# Swapping side chains on a nanobody against Mini-circle protein

The target is Mini-circle protein from Actinomycetes, possibly a single domain of it. The site spans two helices and neighbouring loops and strands, mixing greasy and charged side chains.

Target sequence: MMGIQVQGTAVDVERAALLRTLEEMRGNVRYTVRNLTDEQADQRTTASELCLGGVVKHLARGERHWIRFILDGDPGIDYADPQVLAGHLESMRMQEGETLAGLLAEYGETAQETERVVHGLPDLEVNQKLPSAPWWPEDAWWTARDVLLHLIAETAQHAGHCDIIRETLDGQKTMG

Starting nanobody: EVQLVESGGGLVQAGGSLRLSCVASGISIKGKLMAWYRQPPGNERDWVATILRDSTYYADSVKGRFTVSRDNAKNTLYLQMNSLEPEDTATYYCWDVLDDIWGQGTLVTVSS

In silico complex, binder last:
């Protein structure tokens, strides 16, 4: 099958830059969790509740959530509901039966889904109203561009968290 | 088992109309990001139209002439093509973007 012609020139360049940058951030995360057992990936090594496996899971599922938000909009989840919040916080820990390899595979599948959706959008201006949440203004809207920028920022931030968690675990460093 | 099957292509005179169908089986297309692409002879696939939920989007070259729509009851995506021009000659494909599923294509030939 012949290649897909990318729409427009300015939008094509922007999509490529955003997707490349996001993939670089994912790469930093993947590098920090290299050569670990599931037990190591589940360890809390700092004052934080975060573990490496939990961060990978959070990033994979958060990215999928935001990409699906571009497509479907607000799912109607009340993030101020304590039950919803408790479930969300639990999702940042490895659960029984989860493996680091399985979570990394899920992250890879999510990354491919993101690539397809972003490539298939008519433009990055398609938008959706943000969910009700205490930290957003009422009637706030995000474009697909806003979502991608958010994903880049969040993935980069958590890559930094992963560096500190990993260094505390066994002294490995991305910058050393 | 999961398939998109295009039909409705054929030979048509310039200025004429055709309606293409893309029937989905094994998946629901309700609300999904779906697109029509076309591949002119000897060229790469070009975007034609996209539907996401109830919103539709079109390439500049087909705006005002083509309409994409969806019939959820028949699980079918349509492309209504009016005022056809010789440059619309291509194989037309439907694409389920999220699931990365393409149909086999249906050939449209527009003669002067």
């Amino acid at each position: 099958m012949m290649g897909i012609q990318v729409q427009g020139t300015a939008v094509d360049v922007e999509r490529a830059a955003l997707l490349r940058t996001l993939e670089e951030m994912r790469g930093n995360v993947r590098y920090t969790v290299r050569n670990l057992t599931d037990e190591q990936a589940d360890q809390r090594t700092t004052a934080s509740e975060l573990c490496l496996g939990g961060v990978v899971k959070h990033l994979a599922r958060g990215e999928r959530h935001w990409i699906r938000f571009i497509l479907d909009g607000d799912p109607g989840i009340d993030y101020a509901d304590p039950q919803v919040l408790a479930g969300h916080l639990e999702s940042m820990r490895m659960q029984e039966g989860e493996t680091l390899a399985g979570l990394l595979a899920e992250y890879g599948e999510t990354a491919q889904e993101t690539e397809r959706v972003v490539h298939g959008l008519p433009d990055l201006e398609v938008n959706q109203k943000l969910p009700s949440a205490p930290w957003w203004p009422e009637d706030a809207w995000w474009t697909a561009r806003d979502v991608l920028l958010h994903l880049i920022a969040e993935t980069a931030q958590h890559a930094g968290h992963c560096d500190i968690i990993r260094e505390t675990l066994d002294g490995q460093k991305t910058m050393g | 088992e999961v398939q998109l099957v295009e039909s409705g292509g054929g030979l048509v005179q310039a200025g004429g109309s055709l309606r293409l169908s893309c029937v989905a089986s094994g998946i629901s297309i309700k609300g999904k990001l779906m697109a029509w692409y076309r591949q002119p002879p000897g060229n790469e696939r070009d975007w034609v139209a996209t539907i996401l939920r109830d919103s539709t989007y079109y390439a500049d070259s087909v705006k005002g002439r083509f309409t994409v729509s969806r019939d959820n009851a028949k699980n079918t995506l349509y492309l209504q093509m009016n005022s056809l021009e010789p440059e619309d000659t291509a194989t037309y494909y439907c694409w389920d973007v999220l699931d990365d599923i393409w149909g086999q294509g249906t050939l449209v030939t527009v003669s002067s």

Numbering runs sequentially along each chain, with no antibody scheme. Every structure and every change in binding described here is computed rather than measured. Each round modifies the running best, initially the starting nanobody.

## Round 1: T50->F

The binder's T50, in CDR2, only grazes the target's G120 and P122. The thing to know about T50->F is that it greatly weakens the predicted interaction. No reliable pose emerges, perhaps because this spot suits threonine's size and shape.

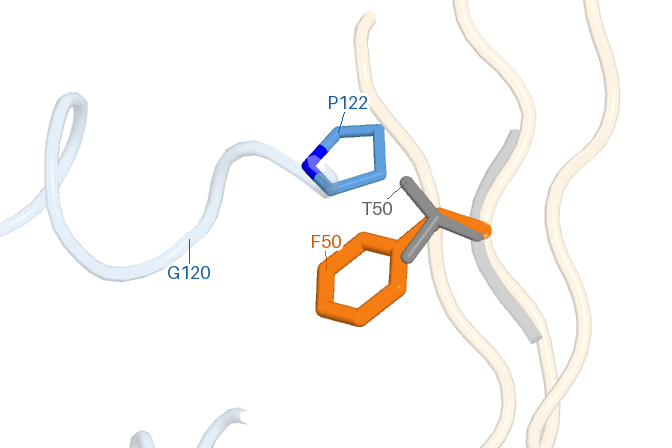
T50->F beside target G120 and P122, with the old side chain gray, the new one orange and target residues blue. In every panel, a dashed line is a polar contact in that particular model; the text follows the consensus of the predictions, so the two can differ.

## Round 2: Y57->H + V97->M + L98->I

Y57 in CDR2 rests on target P122. In CDR3, V97 and L98 hydrogen-bond through their backbones to target R116, and L98 lies against target R68, L71 and E113. Judged against the running best, this variant's predicted hold is far looser. It has no dependable pose, and no single swap can be blamed.

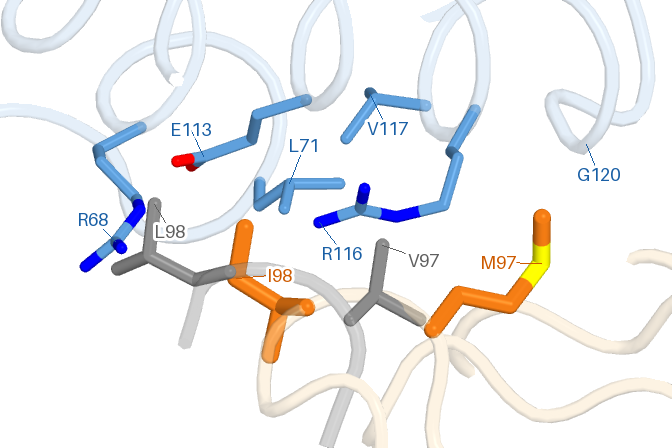
V97->M and L98->I near target R68, L71, R116 and G120.

## Round 3: Y57->W

Y57 leans on the target's loop at P122. If tryptophan is introduced here, binding is predicted to improve. W57 keeps that contact, and its broader ring probably covers the proline better. This becomes the running best.

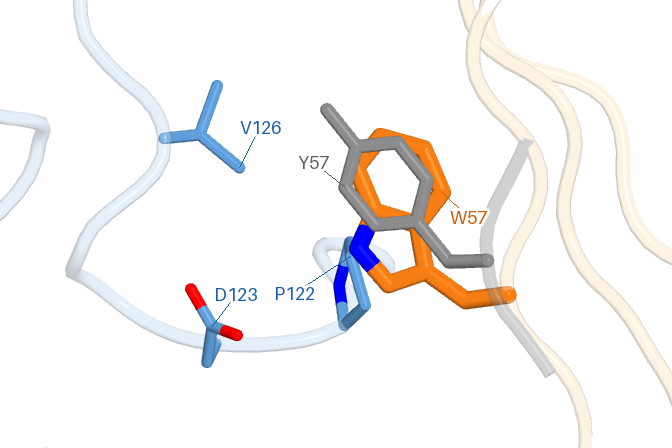
Y57->W with target P122, D123 and V126.

## Round 4: A59->Y + L98->R

A59 in CDR2 has no lasting contact, while L98 meets target R68, L71 and E113. This pair leaves the predicted interaction about where it was and is not kept. Y59 brushes target Q7. R98 adds target V117 but sits near the positive R68, so repulsion may offset the extra packing.

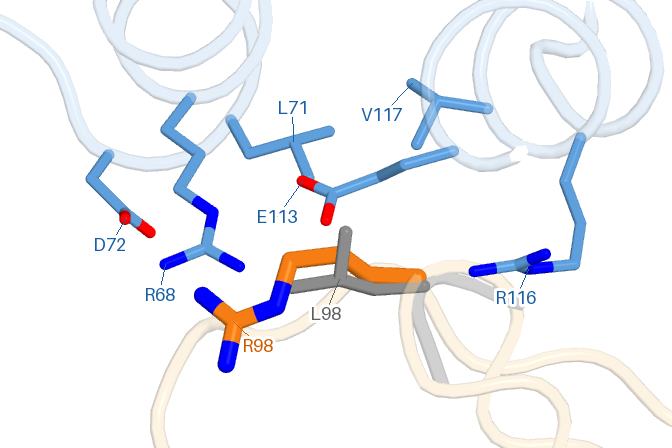
L98->R among target R68, L71, D72, E113 and V117.

## Round 5: L33->F + W95->L + D100->F

L33 in CDR1 touches target L71. In CDR3, W95 skims target R116 and G120, and D100 lies against R116. Beside the running best, the modelled grip is much looser. Without a trustworthy pose, the contacts cannot explain why.

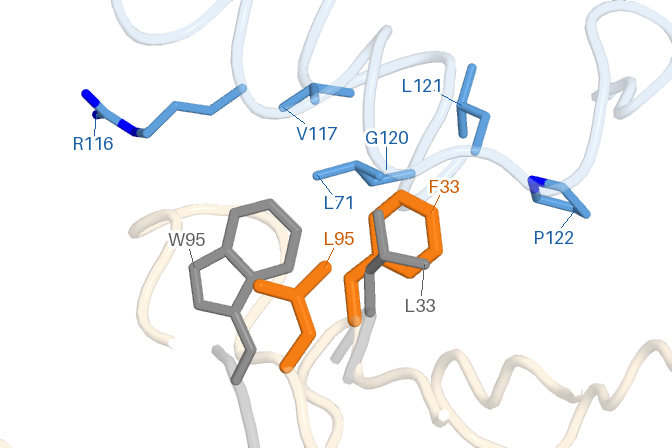
L33->F and W95->L near target L71, R116 and G120.

## Round 6: T50->L + W57->Y + L98->R

T50 grazes target G120 and P122, W57 covers P122, and L98 meets target R68, L71 and E113. With these swaps, binding is expected to weaken sharply. No convincing pose forms. Reversing round 3 probably costs something, and replacing T50 is again suspect.

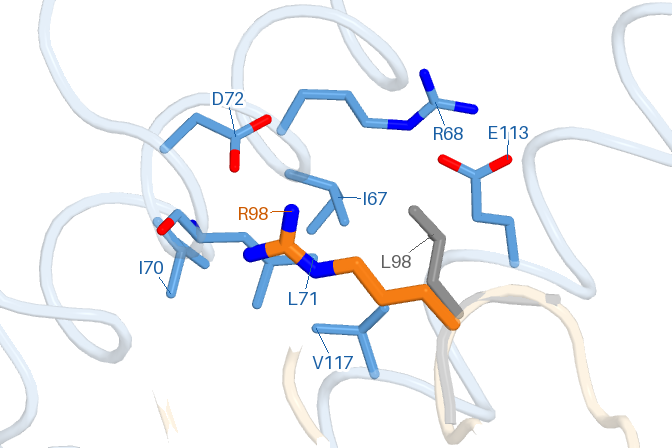
L98->R, overlaid on the earlier design's pose, near target R68, L71 and D72.

## Round 7: T50->S + W57->F + D100->Y

T50 and W57 sit by target P122, and D100 by target R116. The thing to know about this trio is that it severely weakens the predicted interaction. The pose is uncertain. Serine is smaller than threonine, so if position 50 is responsible, crowding cannot be the whole story.

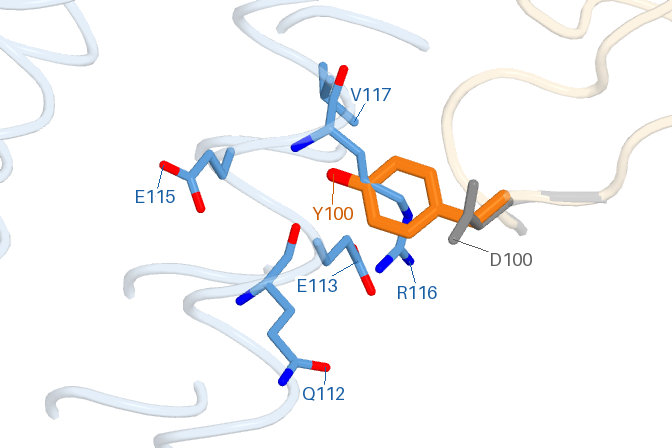
D100->Y, overlaid on the earlier design's pose, near target E113, E115 and R116.

## Round 8: G31->N + W57->Y

G31 in CDR1 makes no regular contact, and W57 covers target P122. Against the running best, the computed hold is looser. N31 finds no partner, and Y57 still touches P122. Round 3 suggests the smaller ring explains the loss, though N31 may contribute.

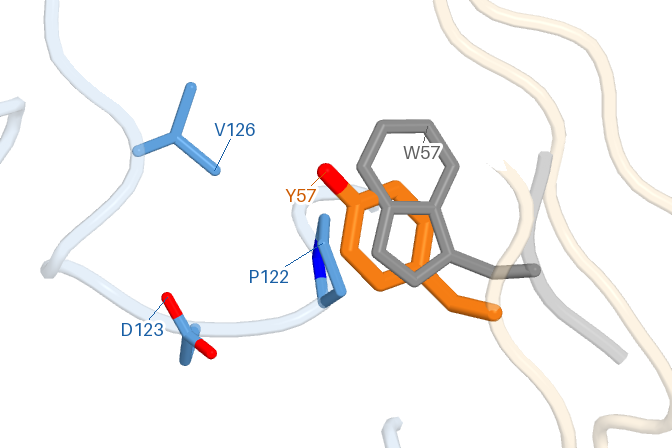
W57->Y with target P122, D123 and V126.

## Round 9: R53->K + L98->W

R53 in CDR2 lightly touches target L71, D72 and Q128, while L98 nestles against R68, L71 and E113. If both swaps go in, predicted binding falls steeply. No credible pose results. Tryptophan may be too bulky here, but the swaps cannot be separated.

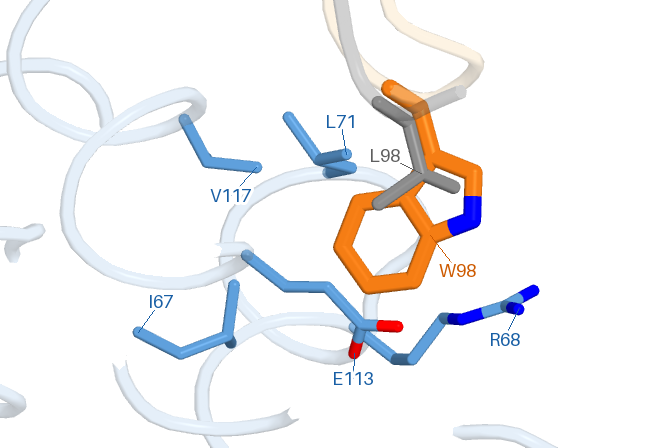
L98->W among target I67, R68, L71, E113 and V117.

## Round 10: L98->R

L98 lies across target R68, L71 and E113. Alone, this swap leaves the predicted interaction essentially unchanged and is not kept. R98 forms a salt bridge with target D72, and binder R53 gains hydrogen bonds to the backbone of target I70 and N127. Repulsion from R68 may cancel these gains.

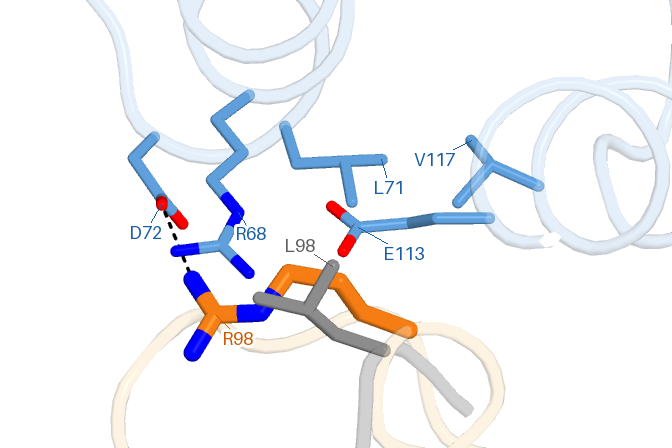
L98->R with target R68, L71, D72, E113 and V117.

## Round 11: V97->L + D100->N

V97's backbone hydrogen-bonds to target R116, which D100 also touches. Judged against the running best, the modelled hold is looser. Both contacts survive and L97 packs against target G120, so contacts alone do not explain the loss. Removing a negative charge beside R116 may matter.

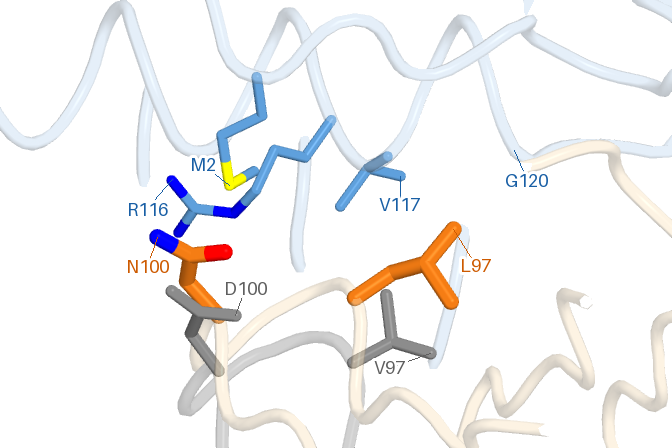
V97->L and D100->N near target R116, V117 and G120.

## Round 12: T50->V + L52->F

T50 grazes target G120 and P122, and L52 in CDR2 rests on target L71. With this pair introduced, binding is expected to become much weaker. No settled pose appears. Valine mimics threonine's shape without its hydroxyl, which may matter, but F52 could equally be responsible.

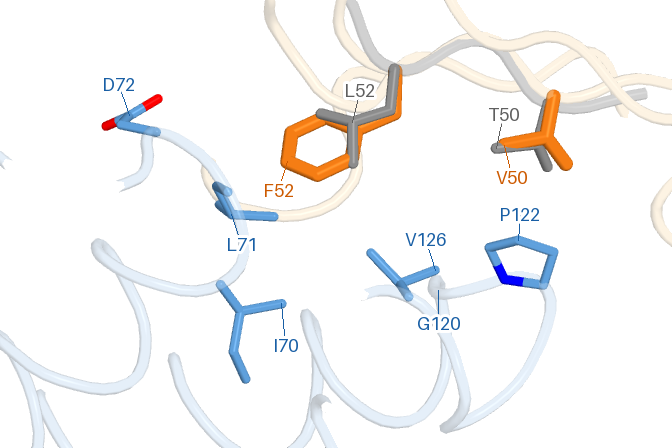
T50->V and L52->F, overlaid on the earlier design's pose, near target L71, G120 and P122.

## Round 13: L52->Q + A59->Y + L98->R

L52 touches target L71, A59 has no steady partner, and L98 meets target R68, L71 and E113. The thing to know about this combination is that it strengthens the predicted interaction. Q52 hydrogen-bonds to the backbone of target I70 and L71, R98 pairs with D72, and Y59 makes no lasting contact.

Round 4 differs only in lacking L52->Q, so glutamine makes the difference in this setting, probably by satisfying backbone groups that leucine cannot. All three swaps enter the running best.

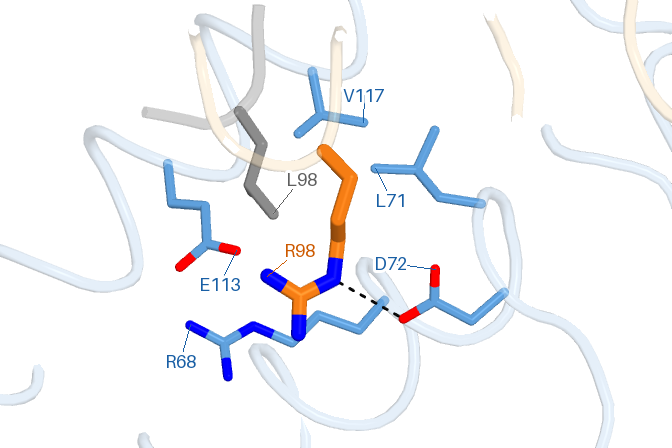
L98->R beside target R68, L71 and D72.

## Round 14: W95->Y + V97->I

W95 now contacts target I4 and G120, while V97 touches L71 and keeps its backbone bond to R116. Compared with the running best, the predicted hold is firmer. Y95 hydrogen-bonds to R116, and I97 extends its packing to target V117 and G120. Either the polar bond or the fuller packing could be responsible, and both swaps carry forward.

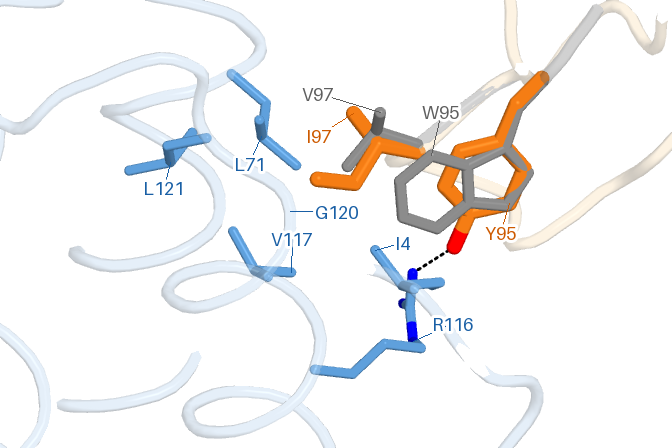
W95->Y and V97->I near target L71, R116, V117 and G120.

## Round 15: R53->K + D100->W

R53 now hydrogen-bonds to target N127 and Q128, and D100 forms a salt bridge with target R116. If these swaps are made, predicted binding drops heavily. The pose is unresolved. Lysine offers fewer hydrogen-bonding groups and tryptophan has no charge, so either could hurt.

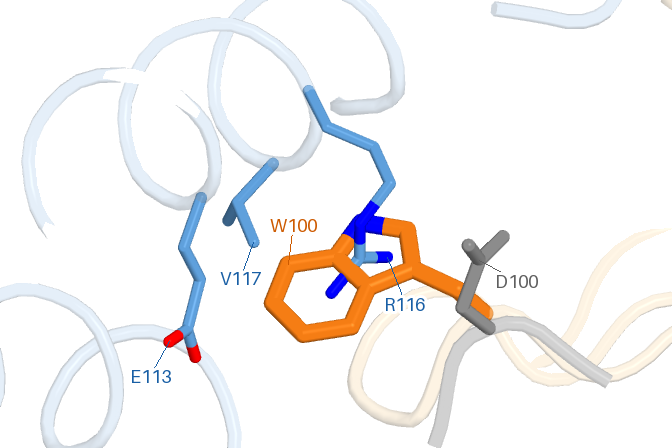
D100->W, overlaid on the earlier design's pose, near target E113, R116 and V117.

## Round 16: K32->R + Y59->G + D100->E

K32 in CDR1 skims target D72, Y59 now rests on target Q7, and D100 pairs with R116. Together these swaps greatly weaken the modelled interaction. R32 and G59 find no steady partners. E100 keeps the salt bridge, but binder Q52 and Y95 lose their bonds to I70 and R116, and L33 leaves L71 for V126. Glutamate's extra length may shift the interface, though it is not tested alone.

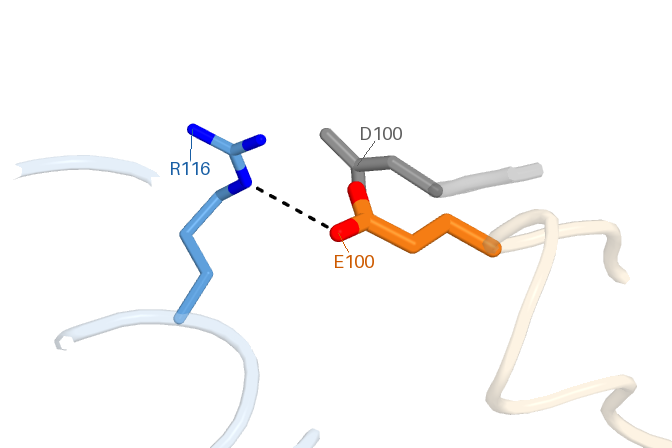
D100->E with target R116.

## Round 17: Y58->Q + Y59->G

Y58 in CDR2 has no regular partner, and Y59 touches target Q7. Judged against the running best, the predicted hold is neither firmer nor looser, so the pair is not kept. Neither new residue makes a steady contact. The Q7 contact seems dispensable, pointing to K32->R or D100->E for round 16's loss.

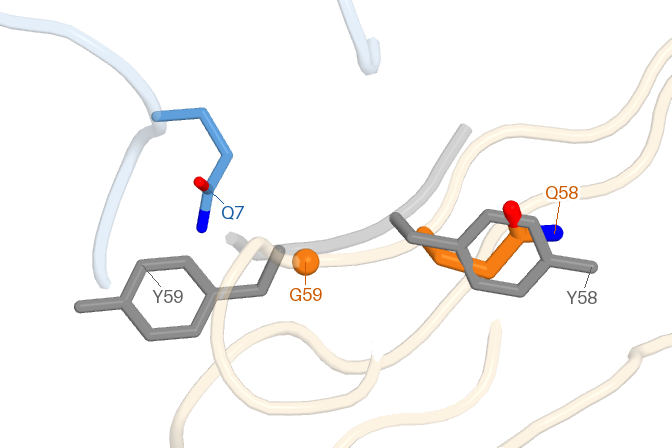
Y58->Q and Y59->G near target Q7.

## What this target wants from a binder

The overall best comes from round 14 and carries L52->Q + Y57->W + A59->Y + W95->Y + V97->I + L98->R. It is predicted to bind far better than the starting nanobody, with a confidently modelled interface.

Final sequence: EVQLVESGGGLVQAGGSLRLSCVASGISIKGKLMAWYRQPPGNERDWVATIQRDSTWYYDSVKGRFTVSRDNAKNTLYLQMNSLEPEDTATYYCYDIRDDIWGQGTLVTVSS

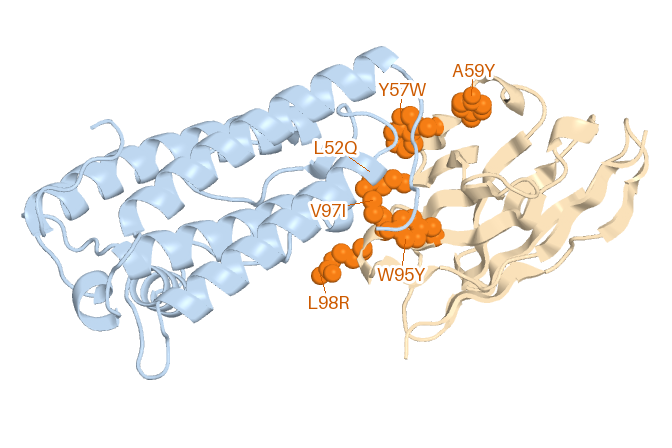
The final complex, with the target pale blue, the binder pale orange and side chains that differ from the start as orange spheres.

The predictions favor a broad aromatic at binder position 57, where tryptophan covers target P122, D123 and V126 and hydrogen-bonds to D123. They favor a polar amide at 52 for the backbone at target I70, with R53 reaching N127 and Q128. Binder L33 and I97 supply compact greasy side chains for target L71. Target R116 is held by Y95, the backbone of I97 and the short, acidic D100. Arginine at 98 is tolerated but neutral alone, and positions 58 and 59 seem to matter little.

The predictions argue against a smaller ring at 57 and against replacing T50, R53 or D100. Every variant altering those three fares worse, although only T50->F is tested by itself.